Minibinder design against corrinoid adenosyltransferase

A phenylalanine, the first of a consecutive pair on a helix of corrinoid adenosyltransferase, was the landmark of the target site, which also held another phenylalanine, a glutamate and a lysine. The starting binder was a helical miniprotein of 74 residues. All structures and binding outcomes here were predicted by computer, and none was measured.

Target sequence: MRIYTRTGDGGTTGLSGGERIPKSDPLMEAVGTVDELNAAVGVARAHLGQGDLADHLASVQGWLFELGAEVAAPQKKRHFFETLDDSHVQRLEQWIDEMAEGLEELRNFILPGGSKAASHLHLARAVCRRSERSIVELSQIESLRPVVLQFLNRLSDWLFVAAREASRQEGVEDSKWNTLGA

Starting binder: SSDPPVQRLIRNAEELFEEGDDDEETIQALLEAALNKIEMQEGDQEAFEVLRELKSGEISQEEALERLKEIANR

Backbone model:
Amino acid sequence: MRIYTRTGDGGTTGLSGGERIPKSDPLMEAVGTVDELNAAVGVARAHLGQGDLADHLASVQGWLFELGAEVAAPQKKRHFFETLDDSHVQRLEQWIDEMAEGLEELRNFILPGGSKAASHLHLARAVCRRSERSIVELSQIESLRPVVLQFLNRLSDWLFVAAREASRQEGVEDSKWNTLGA
Amino acid sequence: SSDPPVQRLIRNAEELFEEGDDDEETIQALLEAALNKIEMQEGDQEAFEVLRELKSGEISQEEALERLKEIANR
Repeated sequence: MRIYTRTGDGGTTGLSGGERIPKSDPLMEAVGTVDELNAAVGVARAHLGQGDLADHLASVQGWLFELGAEVAAPQKKRHFFETLDDSHVQRLEQWIDEMAEGLEELRNFILPGGSKAASHLHLARAVCRRSERSIVELSQIESLRPVVLQFLNRLSDWLFVAAREASRQEGVEDSKWNTLGA
Repeated sequence: SSDPPVQRLIRNAEELFEEGDDDEETIQALLEAALNKIEMQEGDQEAFEVLRELKSGEISQEEALERLKEIANR
């Protein structure tokens, strides 16, 4: 079996539902950034040992796959792919609250850094915020369920707290912006 | 797999078959989404094989749905 099809060589690509569209349009940017975000989360997960944080990252990857499938579907067919809902947003909020109980209150800006896992989680957060912008742009021309943006917005918050938790678990301090020692 | 999102995708594909609407593109996408999710979550070799066969046309959507249901129920 061949691994390639050459159907994308002309600057177009296939989507769920069989439509072909230009690679640079808002739909393809949104789909691509969700895929990239999932990969970035996967990289961060690869730097973690066994534990709740790794399990939660795996769950997030599954939810991003669901979100991606919904976004990639033609607008009229999206209702068939609506598997993500408010409970997923609530789960992220629960996980944020649980981690926050063990974290110091922030009194400074922090630089993206820390442990290797934390550094990748900060990168994933940057990708997540770009994906949010891509979804906002798409929503200006196609109808999307509000939970799509709500999930990504909450996930950005979760990735920030998860990065702090990853550093805490490894005994590495957050990279703080120290106004006295700058 | 008892994963609720997987089961929902399967039910939606079944409903399209039952309605007699020949929306092959939507059915294809639903089957692929469910199979990809199982393969990703479990590394399931059978889900990978069904997905590959479905995409190549070696099996029908009905055959893929039947095998998908078996995988999801074990």

A script made each candidate by applying swaps to the parent sequence, meaning the best design up to that point. Swapped residues always belonged to the binder.

The first candidate combined N12->T, L16->R, D23->E and L30->A. On helix 1, N12 and L16 lay against target F80, with N12 also hydrogen-bonding to its backbone. Loop residue D23 formed a salt bridge with target K77, and L30 on helix 2 touched target F80 and F81. The calculation disfavored the set. No reliable pose emerged, possibly because the phenylalanines had lost much of their nonpolar cover.

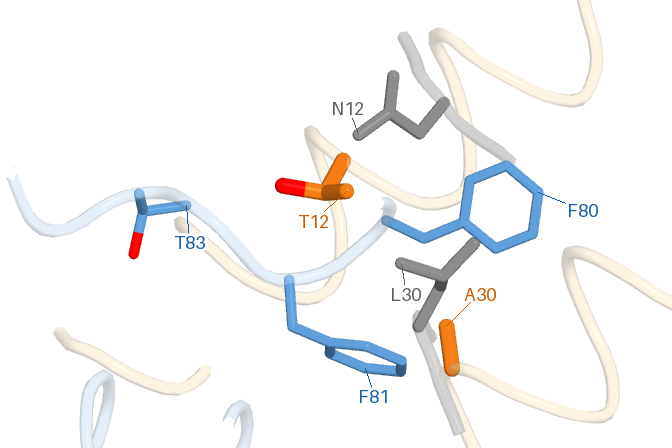
L30->A and N12->T are shown by target F80, F81 and T83, with old side chains gray, new ones orange and target residues blue. The close-ups each come from a single predicted structure, whose polar contacts are dashed; the text follows the consensus of the predictions, so the two can differ.

L16->E and L30->I replaced the same leucines, both next to target F80 and the latter also next to F81. This pair was disfavored, and the binder could not be placed with confidence. A charge beside an aromatic ring or a reshaped side chain at position 30 could have been responsible.

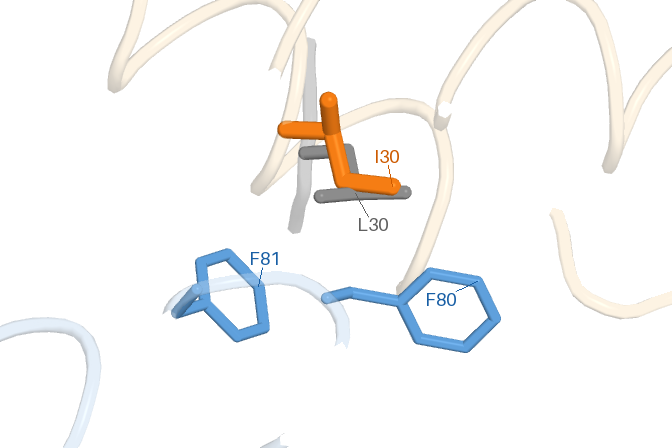
L30->I is shown with target F80 and F81.

L9->A and L16->I altered helix 1, where L9 rested on target F81 and T83 and L16 on target F80. The calculation favored the parent sequence, still the starting design. The candidate's placement was uncertain, but shortening one leucine and moving the branch of another may have loosened the fit.

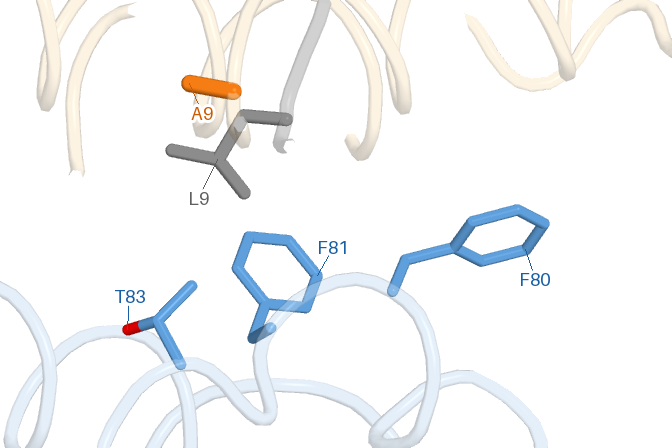
L9->A appears beside target F80, F81 and T83.

Q28->R changed a helix 2 residue that had no lasting contact with the target. It was neither favored nor disfavored, and was not kept. The arginine found no steady partner either, which probably explained the indifference.

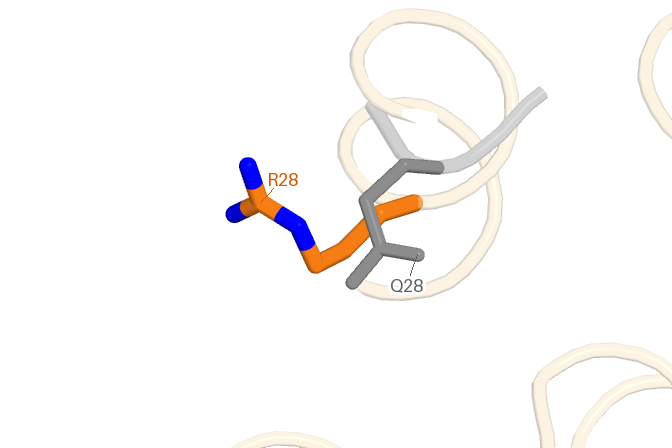
Q28->R is shown with no target residue near enough to draw.

N36->V replaced a helix 2 asparagine that leaned on target F65. The calculation favored this swap, and it entered the parent sequence. Valine met the same ring, and its nonpolar surface probably suited it better than an amide, which gives up hydrogen bonds to water when buried.

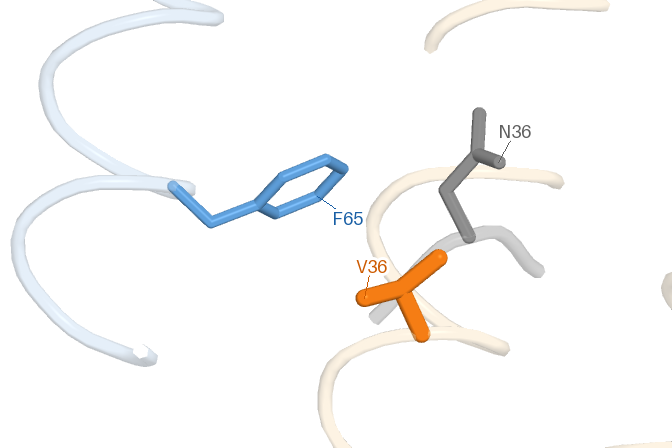
N36->V is shown with target F65.

L16->N and L30->R revisited the leucine on target F80 and the one spanning target F80 and F81. The candidate was strongly disfavored. It had no dependable pose, and the likely difficulty was offering polar and charged groups to a hydrophobic patch.

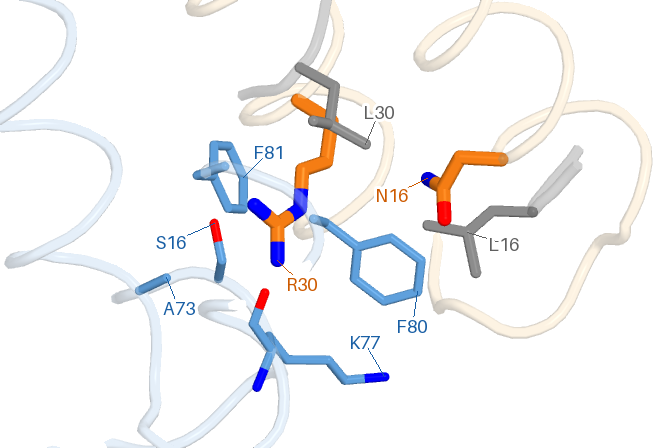
L30->R and L16->N are overlaid on the parent pose, with target S16, A73, K77, F80 and F81.

Next came L30->I with Q61->A. L30 contacted target F80 and F81, while the binder's Q61, on helix 4, had no stable target contact. The calculation disfavored the pair by a wide margin, leaving the binding position unresolved. Suspicion fell on isoleucine, which branches closer to the backbone than leucine, although an effect of Q61->A could not be excluded.

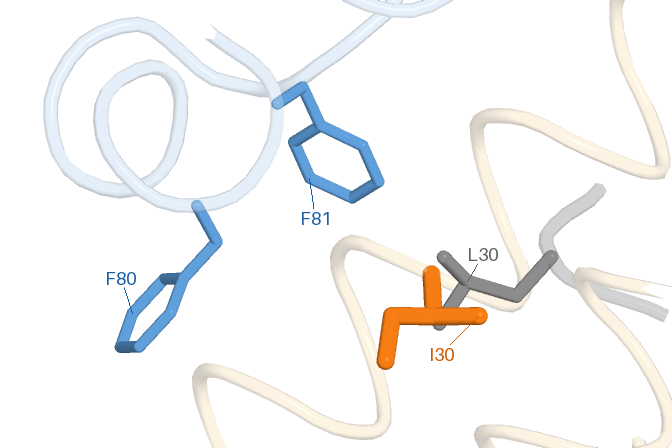
L30->I appears next to target F80 and F81.

E25->D and A33->V both lay on helix 2, where E25 had no regular partner and A33 touched target F65. This candidate was favored, and both swaps were carried forward. The pose shifted, with V33 still on F65 and D25 still unengaged. The larger valine plausibly filled space beside the ring, though this comparison did not separate the swaps.

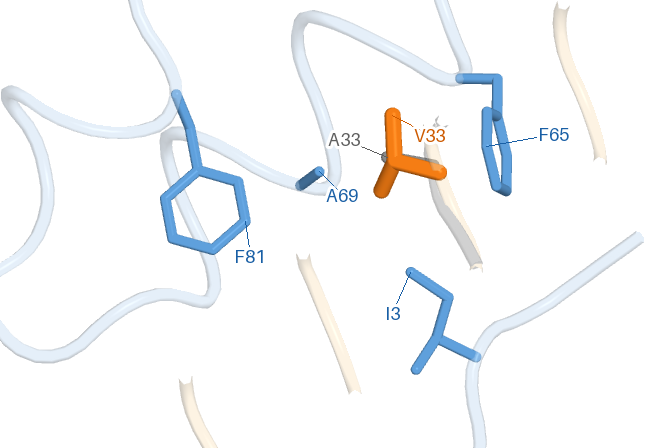
A33->V is shown among target I3, F65, A69 and F81.

R8->K and F17->M changed helix 1. R8 only grazed target E82 and T83, and F17 made no consistent contact. The calculation favored the pair, which joined the parent sequence. K8 lay against both target residues and hydrogen-bonded to the E82 backbone, while M17 stayed off the interface. Binder V33 also gained contact with target A69, and binder M40 with target F65. Lysine may have fitted this edge better, but it was not tested alone.

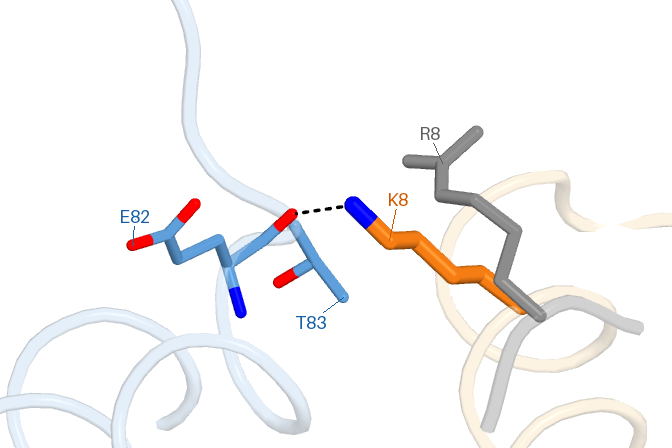
R8->K is shown with target E82 and T83.

P5->V, T26->V, E39->A and F48->K came together. P5 on helix 1 touched target E66 and T83, and T26 on helix 2 touched target F80 and F81. Neither E39 on helix 2 nor F48 on helix 3 had a steady target partner. The set was favored and retained. In a shifted pose, V26 met target P74, K77 and F81, and V5 kept only T83. Binder K8 lost its packing against target E82 and T83, as did binder L9 against target F81. Trading a hydroxyl for a methyl at position 26 may have suited its largely nonpolar surroundings, though no single swap could be credited.

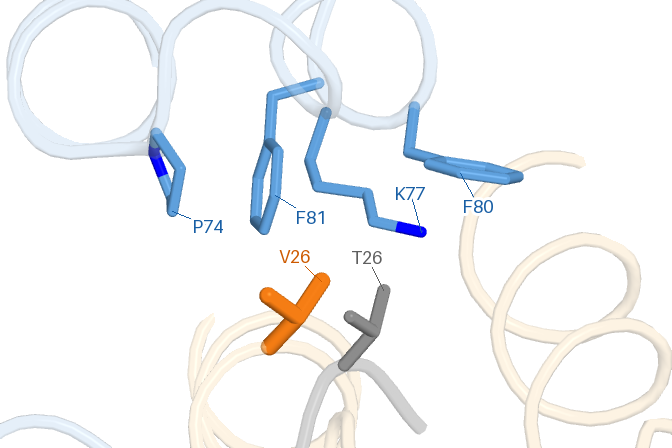
T26->V appears with target P74, K77, F80 and F81.

K37->R and M40->R lay late in helix 2. K37 rested against target E66 and formed a salt bridge with it, and M40 by then touched target Q61. The calculation favored the candidate, making it the parent sequence. R37 kept the salt bridge, and R40 lay along target Q61 and G62. Arginine's long reach may have helped at either position.

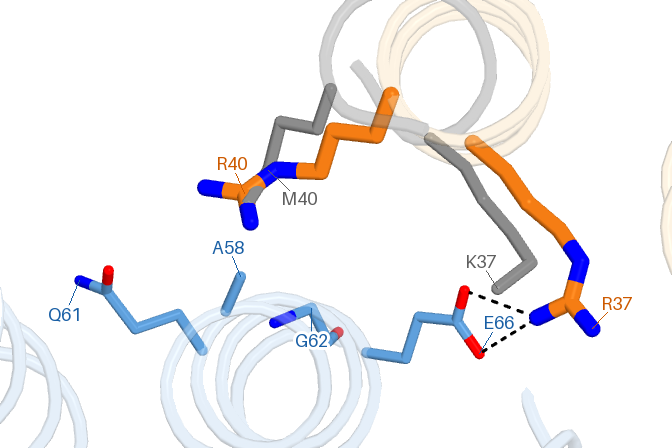
M40->R and K37->R are shown with target A58, Q61, G62 and E66.

N12->L and V33->E replaced the asparagine that touched target F80 and bonded to its backbone, and the valine on target F65. The result was heavily disfavored, with no trustworthy pose. Leucine's side chain cannot make that hydrogen bond, and glutamate would bring a charge close to target F65 and the acidic E66, so either could have hurt.

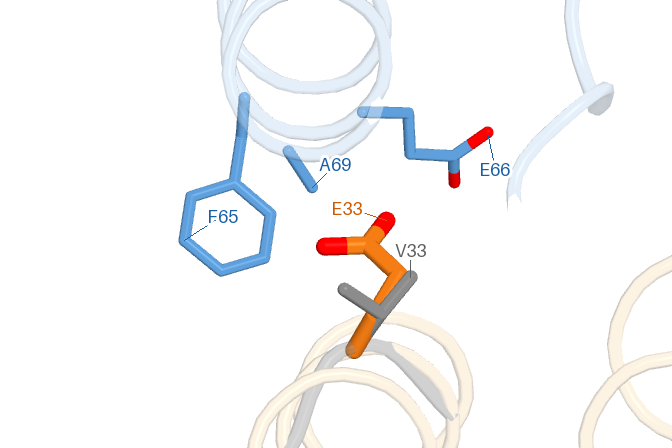
V33->E is overlaid on the parent pose, beside target F65, E66 and A69.

D25->N, A29->M, V36->M and R37->M reworked helix 2. D25 had no persistent contact, A29 touched target F81, V36 touched target F65, and R37 paired with target E66. The calculation disfavored the combination. M29 reached target A69, A72 and A73 as well as F81, M36 stayed on F65, and N25 remained free. M37 touched E66 but could not form a salt bridge. That loss, or crowding by the methionines, may have outweighed the added contact.

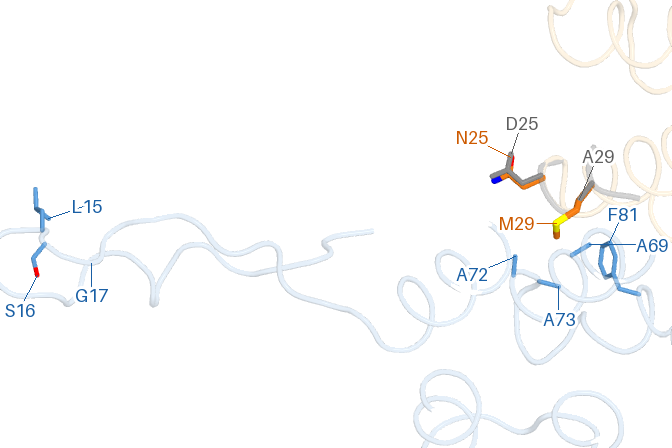
A29->M and D25->N are shown with target residues including A69, A72, A73 and F81.

K8->V and L16->M changed the lysine bonded to the backbone of target E82 and the leucine on target F80. This pair was sharply disfavored. M16 still met F80, but V8 had no stable contact, and binder D23 lost its salt bridge to target K77. The missing polar links offered a likely explanation, although the blame could not be divided between the swaps.

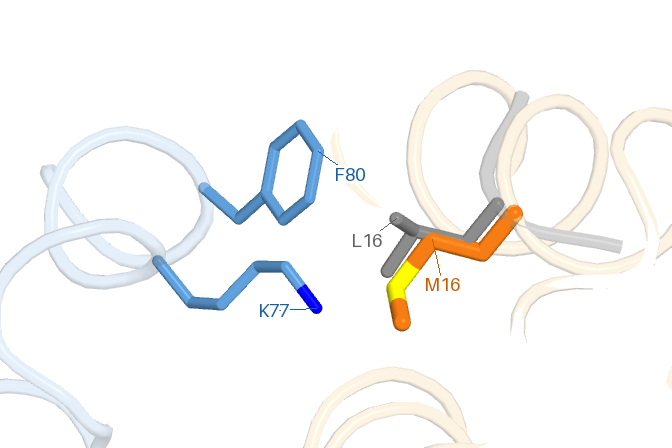
L16->M appears beside target K77 and F80.

E15->A shortened a helix 1 glutamate that lay against target F80. The calculation had no real preference, so E15 stayed. Alanine made no steady contact, suggesting that the glutamate's touch on F80 had contributed little.

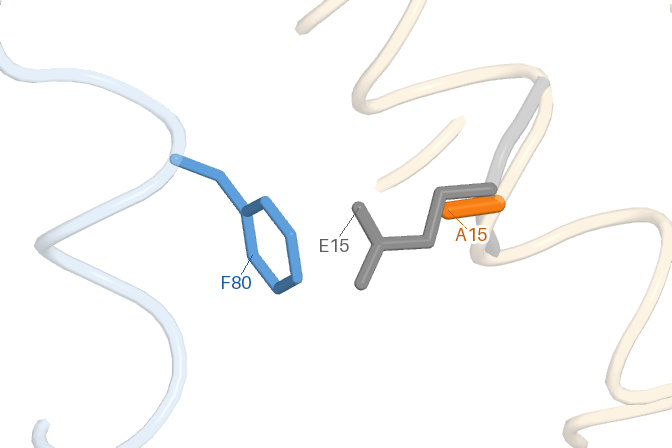
E15->A is shown with target F80.

V33->A restored the starting residue where valine sat on target F65. The reversal was disfavored by the calculation. Alanine only brushed the ring, and this lone swap supported the idea that valine's bulk had helped when it arrived with E25->D.

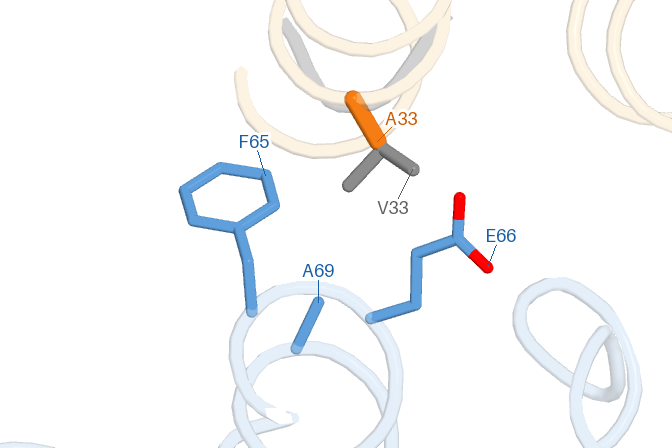
V33->A is shown with target F65, E66 and A69.

N12->R and L30->I replaced the asparagine that touched and hydrogen-bonded to target F80 and the leucine against target F80 and F81. The calculation strongly disfavored them. Both new residues preserved those interactions, so the local contacts did not explain the result. Binder K8, however, lost its bond to the backbone of target E82, perhaps reflecting a subtly poorer fit.

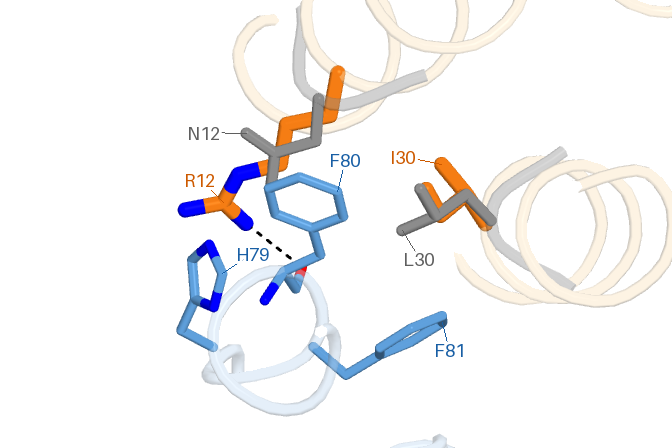
L30->I and N12->R appear with target H79, F80 and F81.

The best design overall was the candidate that introduced K37->R and M40->R, and the calculation favored it greatly over the start. It also carried P5->V, R8->K, F17->M, E25->D, T26->V, A33->V, N36->V, E39->A and F48->K, and its interface was predicted with confidence.

Final binder: SSDPVVQKLIRNAEELMEEGDDDEDVIQALLEVALVRIARQEGDQEAKEVLRELKSGEISQEEALERLKEIANR

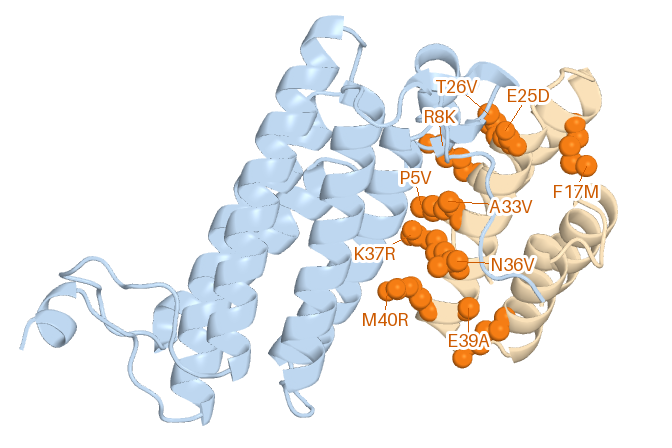
The final complex is shown with the target pale blue, the binder pale orange and side chains that differ from the start as orange spheres.

The predictions favored a binder that covered the target's phenylalanines with well-fitted nonpolar side chains. Binder L16 and L30 covered target F80, while binder V26, A29 and L30 met target F81. The clearest evidence came at target F65, where single swaps favored valine over alanine at binder position 33 and over asparagine at position 36.

Around that core, the favored design held polar links from binder K8 and N12 to the backbones of target E82 and F80, from binder D21 and D23 to target K77, and from binder R37 to target E66. Binder V5 and L9 rested on target T83, and binder R40 on target Q61 and G62. Binder positions 15 and 28 tolerated the swaps tried.

The predictions argued against adding charge at binder positions 16, 30 or 33, and against giving up the polar links for more hydrophobic surface. Every candidate that altered binder N12, L16 or L30 was disfavored, even with isoleucine or methionine in place of leucine. Those swaps always came with others, but the predictions consistently favored keeping the asparagine and both leucines.